# A nanobody against a cupin-fold mannose-6-phosphate isomerase

The target is a mannose-6-phosphate isomerase from Bacteroidota, possibly a single domain of it.

Target sequence: MVEINNALEIIENLPPDNIMNQKVSFLTGDENASLFIIELNYNQSLPPHYHTKDIEIYYILSGQGTITTKFYSQEKNTDQLSQPVKKGDSFTIHPFQIHQISNQYSETLQILALAPSSHNGTDRHFAEL

Starting nanobody: DVQLVESGGGVVQPGGSLRLSCVASGYDTRHYDMGWYRQAPGKEREKVAHINVIFGAGYADSAKGRFTISRDESKNTVYLQMNSLRPEDTAAYYCRAEFSVHGVEYWGQGTLVTVSS

Here is the predicted structure of the unmutated complex.
Amino acid sequence: MVEINNALEIIENLPPDNIMNQKVSFLTGDENASLFIIELNYNQSLPPHYHTKDIEIYYILSGQGTITTKFYSQEKNTDQLSQPVKKGDSFTIHPFQIHQISNQYSETLQILALAPSSHNGTDRHFAEL
Amino acid sequence: DVQLVESGGGVVQPGGSLRLSCVASGYDTRHYDMGWYRQAPGKEREKVAHINVIFGAGYADSAKGRFTISRDESKNTVYLQMNSLRPEDTAAYYCRAEFSVHGVEYWGQGTLVTVSS
């Protein structure tokens, strides 16, 4: 028997929080591969960050926004790129890609993110774009 | 079964520091958020800090700049470092599992912090 989780039901039923105004929830998986639902409202963004190992996959479940990336280098400044994303889009983040998803629109942006659990802990390195 | 065990409370002078710990079992802090709350005598319980697995740490205005929430994944433990303590920080402090399916709330039993001269 498998545990079945509905991302939209889970995110809709998250209790209100007067300190954190962003909604995110674990859906399924383990330390090797974990799936999260993330909800960004108008003018919200994920903190820019990168990982040193393994990929991360994003899927845009609803809404639209922008993915901004820059390759991390200790020795030189690399080019920053911003690309629009919309419902149904998917993309891969590779090691050492600094990335930030942002929502500049009034419609709520909902994102699925798949990565090893270390990407939310020991292998999550905050950085500037 | 979720269990949360707080420790680290005590008596300190104004301006002092304490570090509270919350050891979790049955609740994976790599996947799920944790919070620190406090309840002073005669007052309602209030949230002071939150650690979100994706967005990082957040703080109530009363705690910002003085308290730091952090996590040690290897011990499945969340900390609250409290600096520059004031008499109004006197309270019982509780950790809470912020994610619960179907409304089941999991709290620790609390640890008492007293700030007095």

Numbering is sequential along each chain, without an antibody scheme. Every structure here, like every gain, loss or tie in binding, is a computational estimate rather than a measurement.

The site centers on target strand residues Val24, Phe26, Phe36 and Ile38. The binder's CDR1 lies against Phe26, while CDR2 covers the other three and nearby Met20. CDR3 reaches target Ile10 and Leu14, and framework Lys47 forms a salt bridge with target Asp17.

Each design changes the reference, meaning the best binder so far, initially the starting nanobody. Changed residues always belong to the binder, and their contact partners to the target.

## CDR1 and CDR2 on the strand surface

The first design combines N52H, G56A and Y59F in CDR2. Asn52 packs against target Met20, Gly56 grazes it, and Tyr59 skims Ile19. Predicted binding comes out far weaker than for the reference. No reliable pose emerges, perhaps because larger residues at 52 and 56 disturb the loop.

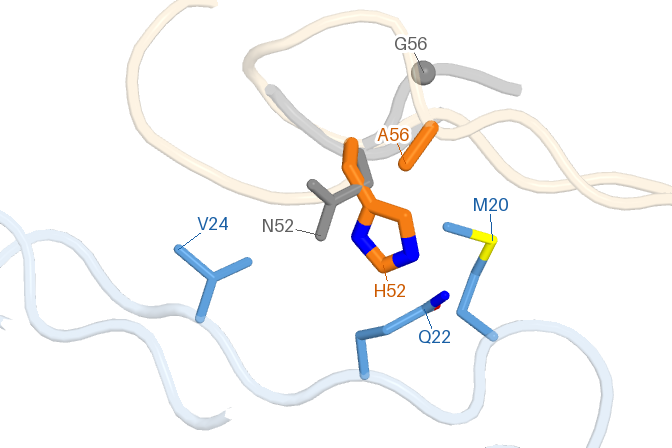
N52H and G56A superposed on the reference pose near Met20, Gln22 and Val24, with old side chains gray, new ones orange and target residues blue. These views use one predicted model apiece and draw its polar contacts as dashes; the text follows the consensus of the predictions, so the two can differ.

Next, H31P accompanies Y59F. His31 in CDR1 lies against target Phe26 and Asp30 and hydrogen-bonds to Ser117. Predicted affinity is essentially unaltered, and the reference stays. Pro31 finds no lasting partner, and Phe59 brushes Ile19 and Met20. The pose shifts, and new hydrogen bonds, including binder His50 to target Gln22, may offset the losses.

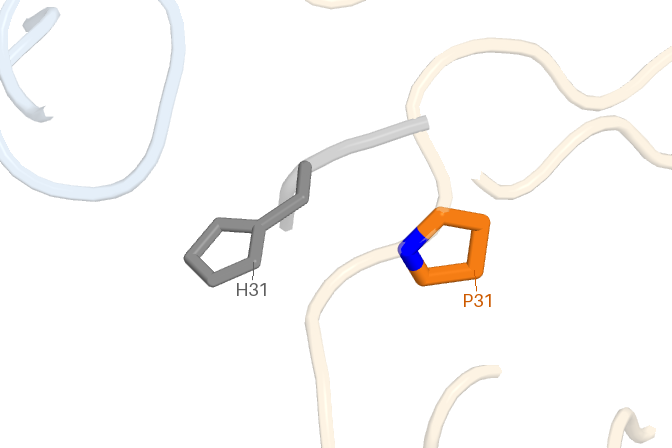
H31P, with the old binder superposed on the new pose.

I54L in CDR2 is paired with F99Y in CDR3. Ile54 contacts target Val24 and makes a backbone hydrogen bond with Arg124, while Phe99 touches Ile10 and Leu14. Computed affinity is maintained, and neither change is kept. Leu54 adds Ile38 and Tyr99 loses Ile10, plausibly an even trade between similar side chains.

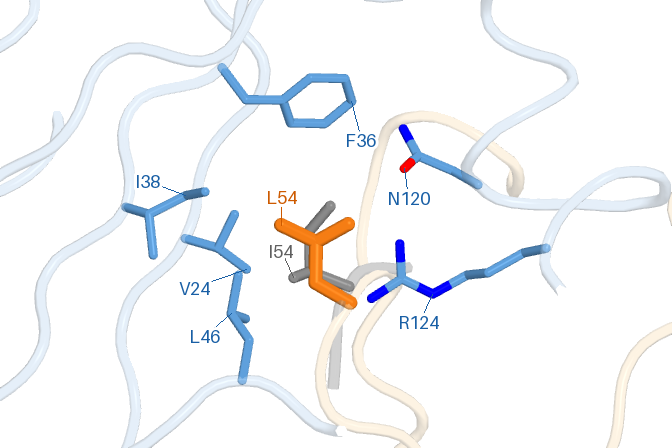
I54L among target Val24, Phe36, Ile38 and Arg124.

H31Y and N52I replace the histidine on target Phe26 and the asparagine on Met20. The modelled complex is much less stable, with no dependable pose. Tyrosine may be too large, or branched isoleucine may not suit the CDR2 loop.

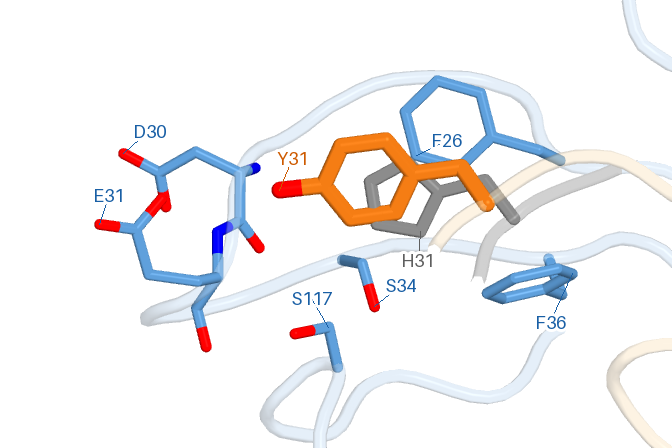
H31Y near target Phe26, Asp30 and Ser117.

N52F and G56P alter two CDR2 residues bordering target Met20. Binding is predicted to be far weaker, and the pose is unresolved. Phenylalanine adds bulk and proline restricts the backbone, so either could distort the loop.

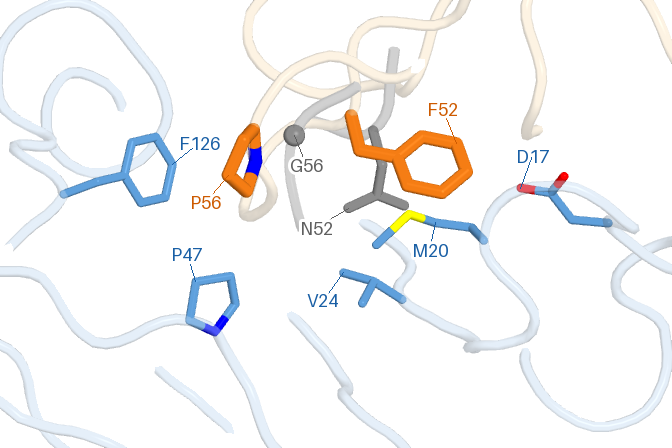
N52F and G56P near target Asp17, Met20 and Val24.

## CDR3 and the edges of the site

H31P, G56M and S100T involve all three loops. His31 rests on target Phe26, Gly56 grazes Met20, and Ser100 has no regular partner. Predicted affinity is severely compromised, with no convincing pose. Pro31 was tolerated earlier, so the combination may be responsible.

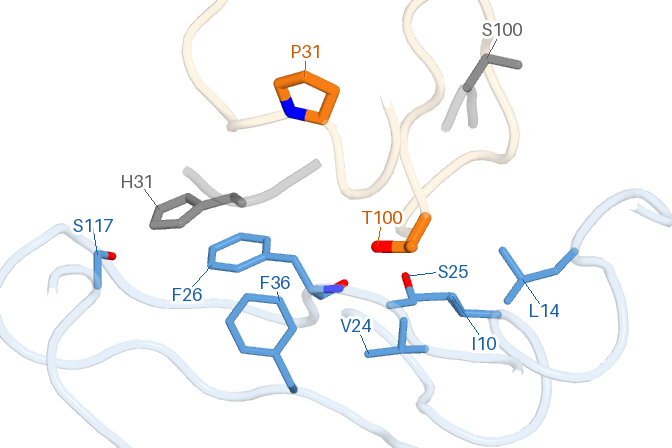
H31P and S100T superposed on the reference pose near target Leu14, Ser25 and Phe26.

S100T and E105S change CDR3 residues that make no sustained target contact. Computed affinity increases, and this design becomes the reference. Neither new residue engages the target steadily, but binder Val101 now packs against target Asn5, Ile10 and Phe26. The effect seems indirect, perhaps through loop shape or the removal of a negative charge.

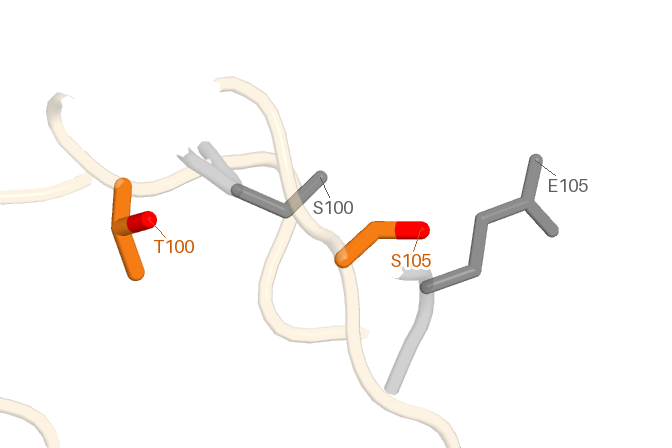
S100T and E105S in the binder.

H31M and I54Q follow. His31 now touches target Phe26, Phe36 and Ser117, and Ile54 sits on Val24. The predicted complex is far less stable and has no settled pose. Methionine lacks histidine's hydrogen-bonding ring, and glutamine brings a polar amide to a nonpolar patch; either could be costly.

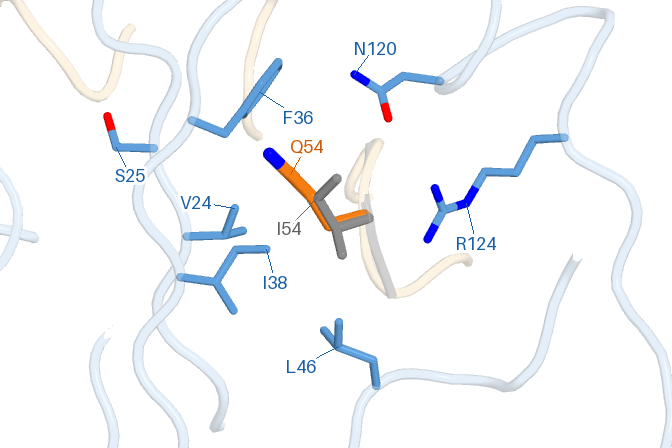
I54Q superposed on the reference pose near target Val24, Phe36 and Ile38.

The next design carries I54L, F99W and V101W. Ile54 contacts target Val24, Phe99 contacts Leu14, and Val101 nestles among Asn5, Ile10, Phe26 and Leu27. Modelled binding comes out much weaker, without a credible pose. Since Leu54 was tolerated before, crowding by one or both tryptophans is the likelier cause.

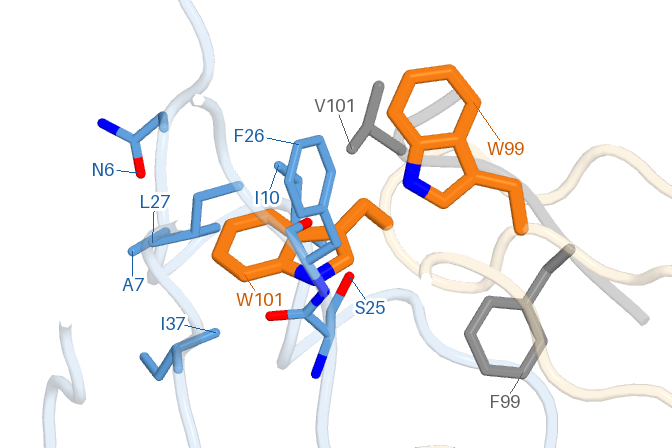
V101W and F99W superposed on the reference pose near target Ile10, Phe26 and Leu27.

V53Y and V101Y replace the CDR2 valine on target Phe36 and the CDR3 valine between Ile10 and Phe26. Expected affinity is badly compromised. The binder finds no clear placement, suggesting that at least one site lacks room for a ring.

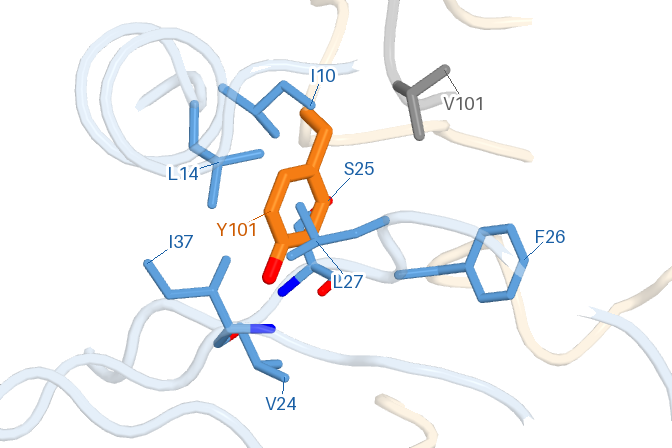
V101Y superposed on the reference pose near target Ile10, Phe26 and Leu27.

## CDR2 and the surrounding target loops

G56M and G103Q add side chains where Gly56 only grazes target Met20 and Gly103, in CDR3, has no steady partner. Predicted affinity increases, giving a new reference. Met56 reaches Gln22, Leu46 and Pro47, and Gln103 hydrogen-bonds to the Asn13 backbone. Flexible methionine seems suited to this largely nonpolar patch, although both changes may contribute. The earlier setback with G56M and S100T evidently depended on context.

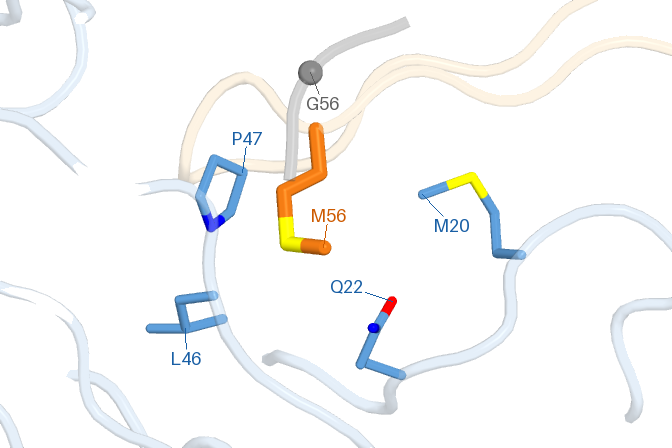
G56M beside target Met20, Gln22, Leu46 and Pro47.

N52R, I54T and H102M come together. Asn52 touches target Met20, Ile54 contacts Val24, Leu46 and Asn120, and His102 in CDR3 hydrogen-bonds to Glu3. The computed complex is much less stable, and its pose is uncertain. A charge beside Met20, reduced nonpolar packing or loss of the Glu3 bond could each explain this.

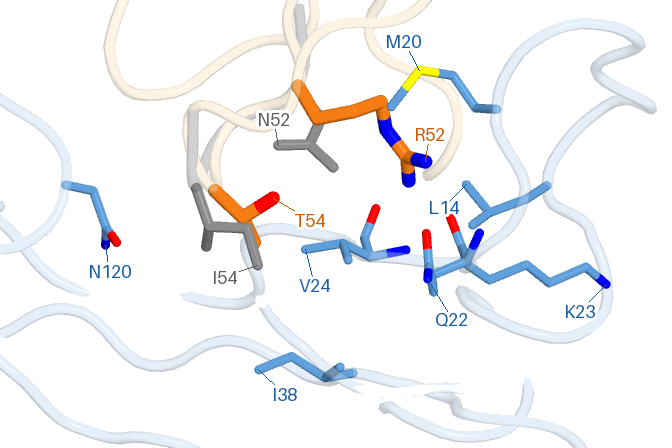
I54T and N52R superposed on the reference pose near target Met20, Val24 and Ile38.

D28N, A57T and F99Y touch each loop. Asp28 has no persistent partner, Ala57 brushes target Met20, and Phe99 now lies on Phe26. Binding is predicted to be stronger, and all three enter the reference. Their own contacts stay the same and do not explain the gain. Elsewhere, binder Arg30 gains a hydrogen bond to the target Ser117 backbone, and binder Phe55 meets target Arg124.

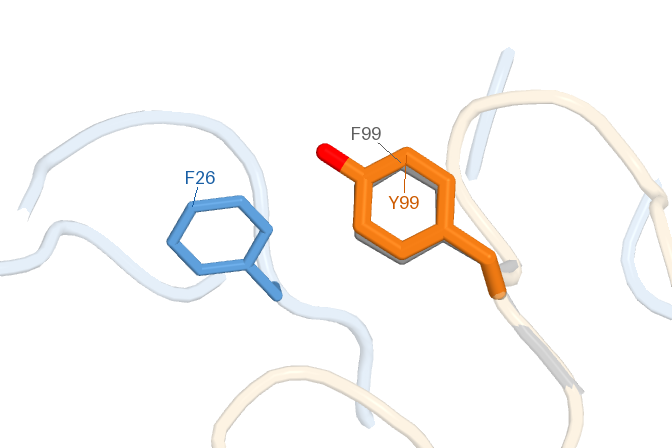
F99Y beside target Phe26.

I54V, F55S and T57I all lie in CDR2. Ile54 covers target Val24, Phe36 and Ile38, Phe55 rests on Asn120, Gly121 and Arg124, and Thr57 skims Met20. Predicted affinity is compromised. Val54 no longer reaches Ile38, Ser55 offers only a hydrogen bond to the Asn120 backbone, and Ile57 still just skims Met20. The smaller residues at 54 and 55 probably bury less surface.

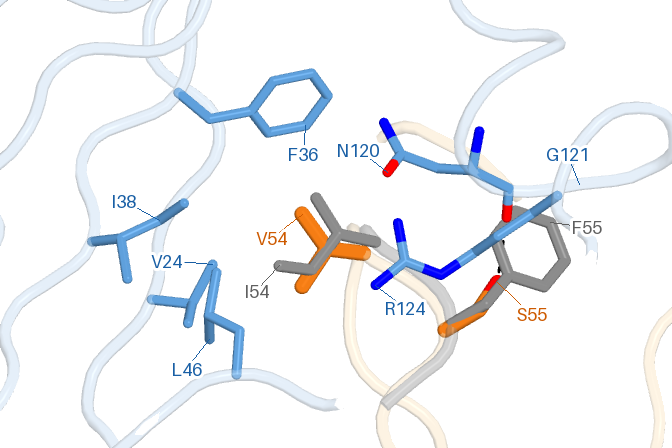
I54V and F55S near target Val24, Ile38, Asn120 and Arg124.

## The Phe26 region and its flanks

H31F accompanies F55E. His31 packs against target Phe26 and Asp30 and now hydrogen-bonds to Ser34, while Phe55 spans Asn120, Gly121 and Arg124. Computed affinity decreases. Phe31 keeps the packing and adds Ser117 but cannot make the hydrogen bond. Glu55 retains only Arg124, without a salt bridge, so its charge appears a poor substitute for the ring.

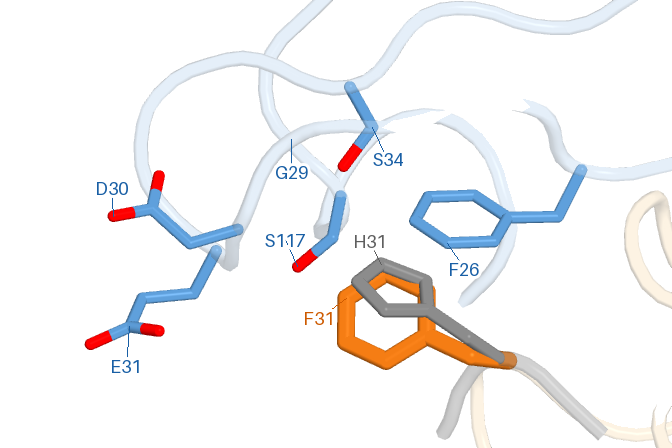
H31F near target Phe26, Asp30, Ser34 and Ser117.

Y99G and V101T alter CDR3 residues that both contact target Phe26, with Val101 also touching Asn5, Ile10 and Leu27. The modelled complex is far less stable. Gly99 loses contact, while Thr101 keeps Asn5 and hydrogen-bonds to the Phe26 backbone. That bond apparently cannot repay the lost hydrophobic packing.

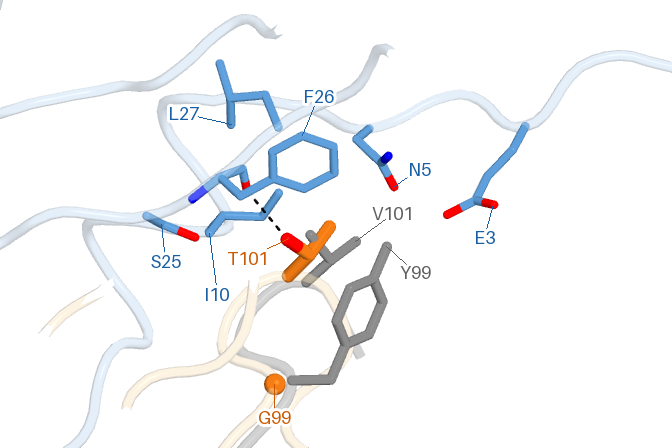
V101T and Y99G near target Asn5, Ile10, Phe26 and Leu27.

N28D and M56G restore starting residues, alongside T100N. Asn28 has no steady partner, and Met56 contacts target Gln22, Leu46 and Pro47. Thr100 now packs against Leu14 and hydrogen-bonds to Ser25. Predicted binding comes out far weaker. Asp28 and Asn100 hold no contacts, and Gly56 merely grazes Met20. Losing both the methionine and threonine contacts is the likely cause.

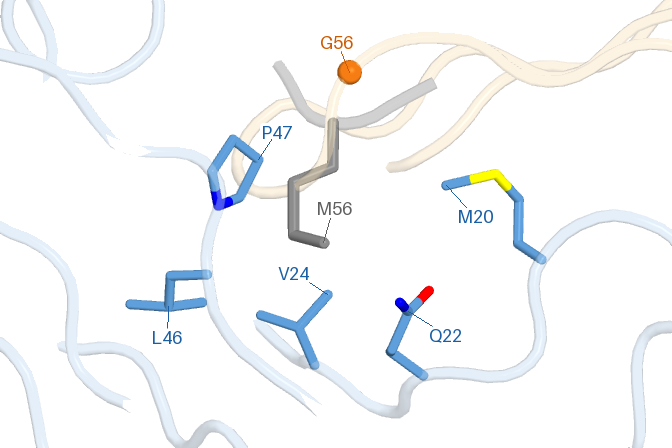
M56G near target Met20, Gln22, Leu46 and Pro47.

R30K, G58N and H102I again span the three loops. Arg30 hydrogen-bonds to the target Ser117 backbone, Gly58 lightly touches Ile19 and Met20, and His102 bonds to Glu3. Expected affinity is severely compromised, with no trustworthy pose. Lost hydrogen bonds or crowding at 58 may be responsible.

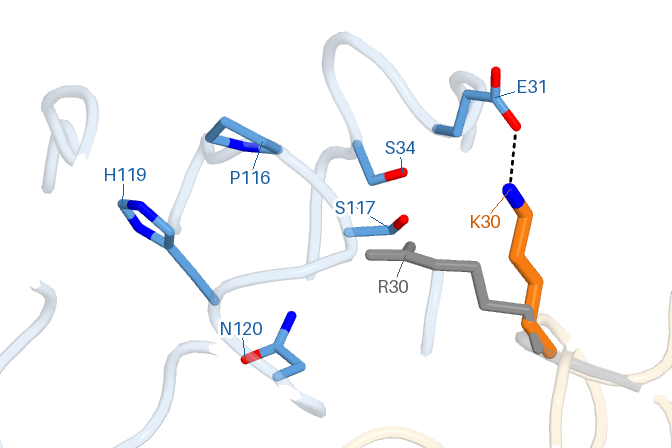
R30K near target Glu31, Pro116 and Ser117.

## The whole interface

The best design carries D28N, G56M, A57T, F99Y, S100T, G103Q and E105S. It has a confidently modelled interface and is predicted to bind far better than the starting nanobody.

Final sequence: DVQLVESGGGVVQPGGSLRLSCVASGYNTRHYDMGWYRQAPGKEREKVAHINVIFMTGYADSAKGRFTISRDESKNTVYLQMNSLRPEDTAAYYCRAEYTVHQVSYWGQGTLVTVSS

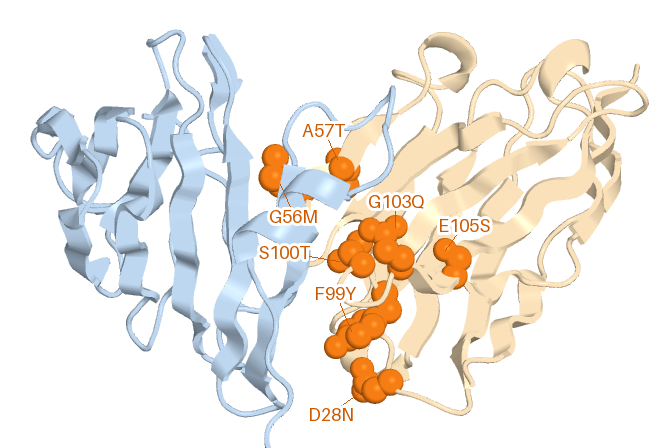
The final complex, with the target pale blue, the binder pale orange and side chains that differ from the start as orange spheres.

The predictions favor closely fitted nonpolar side chains across the target's strands. In CDR2, Val53 and isoleucine or leucine at 54 cover target Val24, Phe36 and Ile38. The Phe55 ring lies along target Asn120, Gly121 and Arg124, and flexible Met56 extends to Leu46 and Pro47. In CDR3, tyrosine or phenylalanine at 99 and compact Val101 meet target Phe26.

Around this core, the predictions favor hydrogen-bonding side chains. Binder Arg30, His31, Thr100, His102 and Gln103 pair with target Ser117, Ser34, Ser25, Glu3 and Asn13, respectively, while binder Lys47 keeps its salt bridge to Asp17.

They disfavor replacing Asn52, placing polar residues at 54 or 55, removing the ring at 99, and making 101 bulky or polar. Because every design combines changes, these preferences for individual positions remain inferences.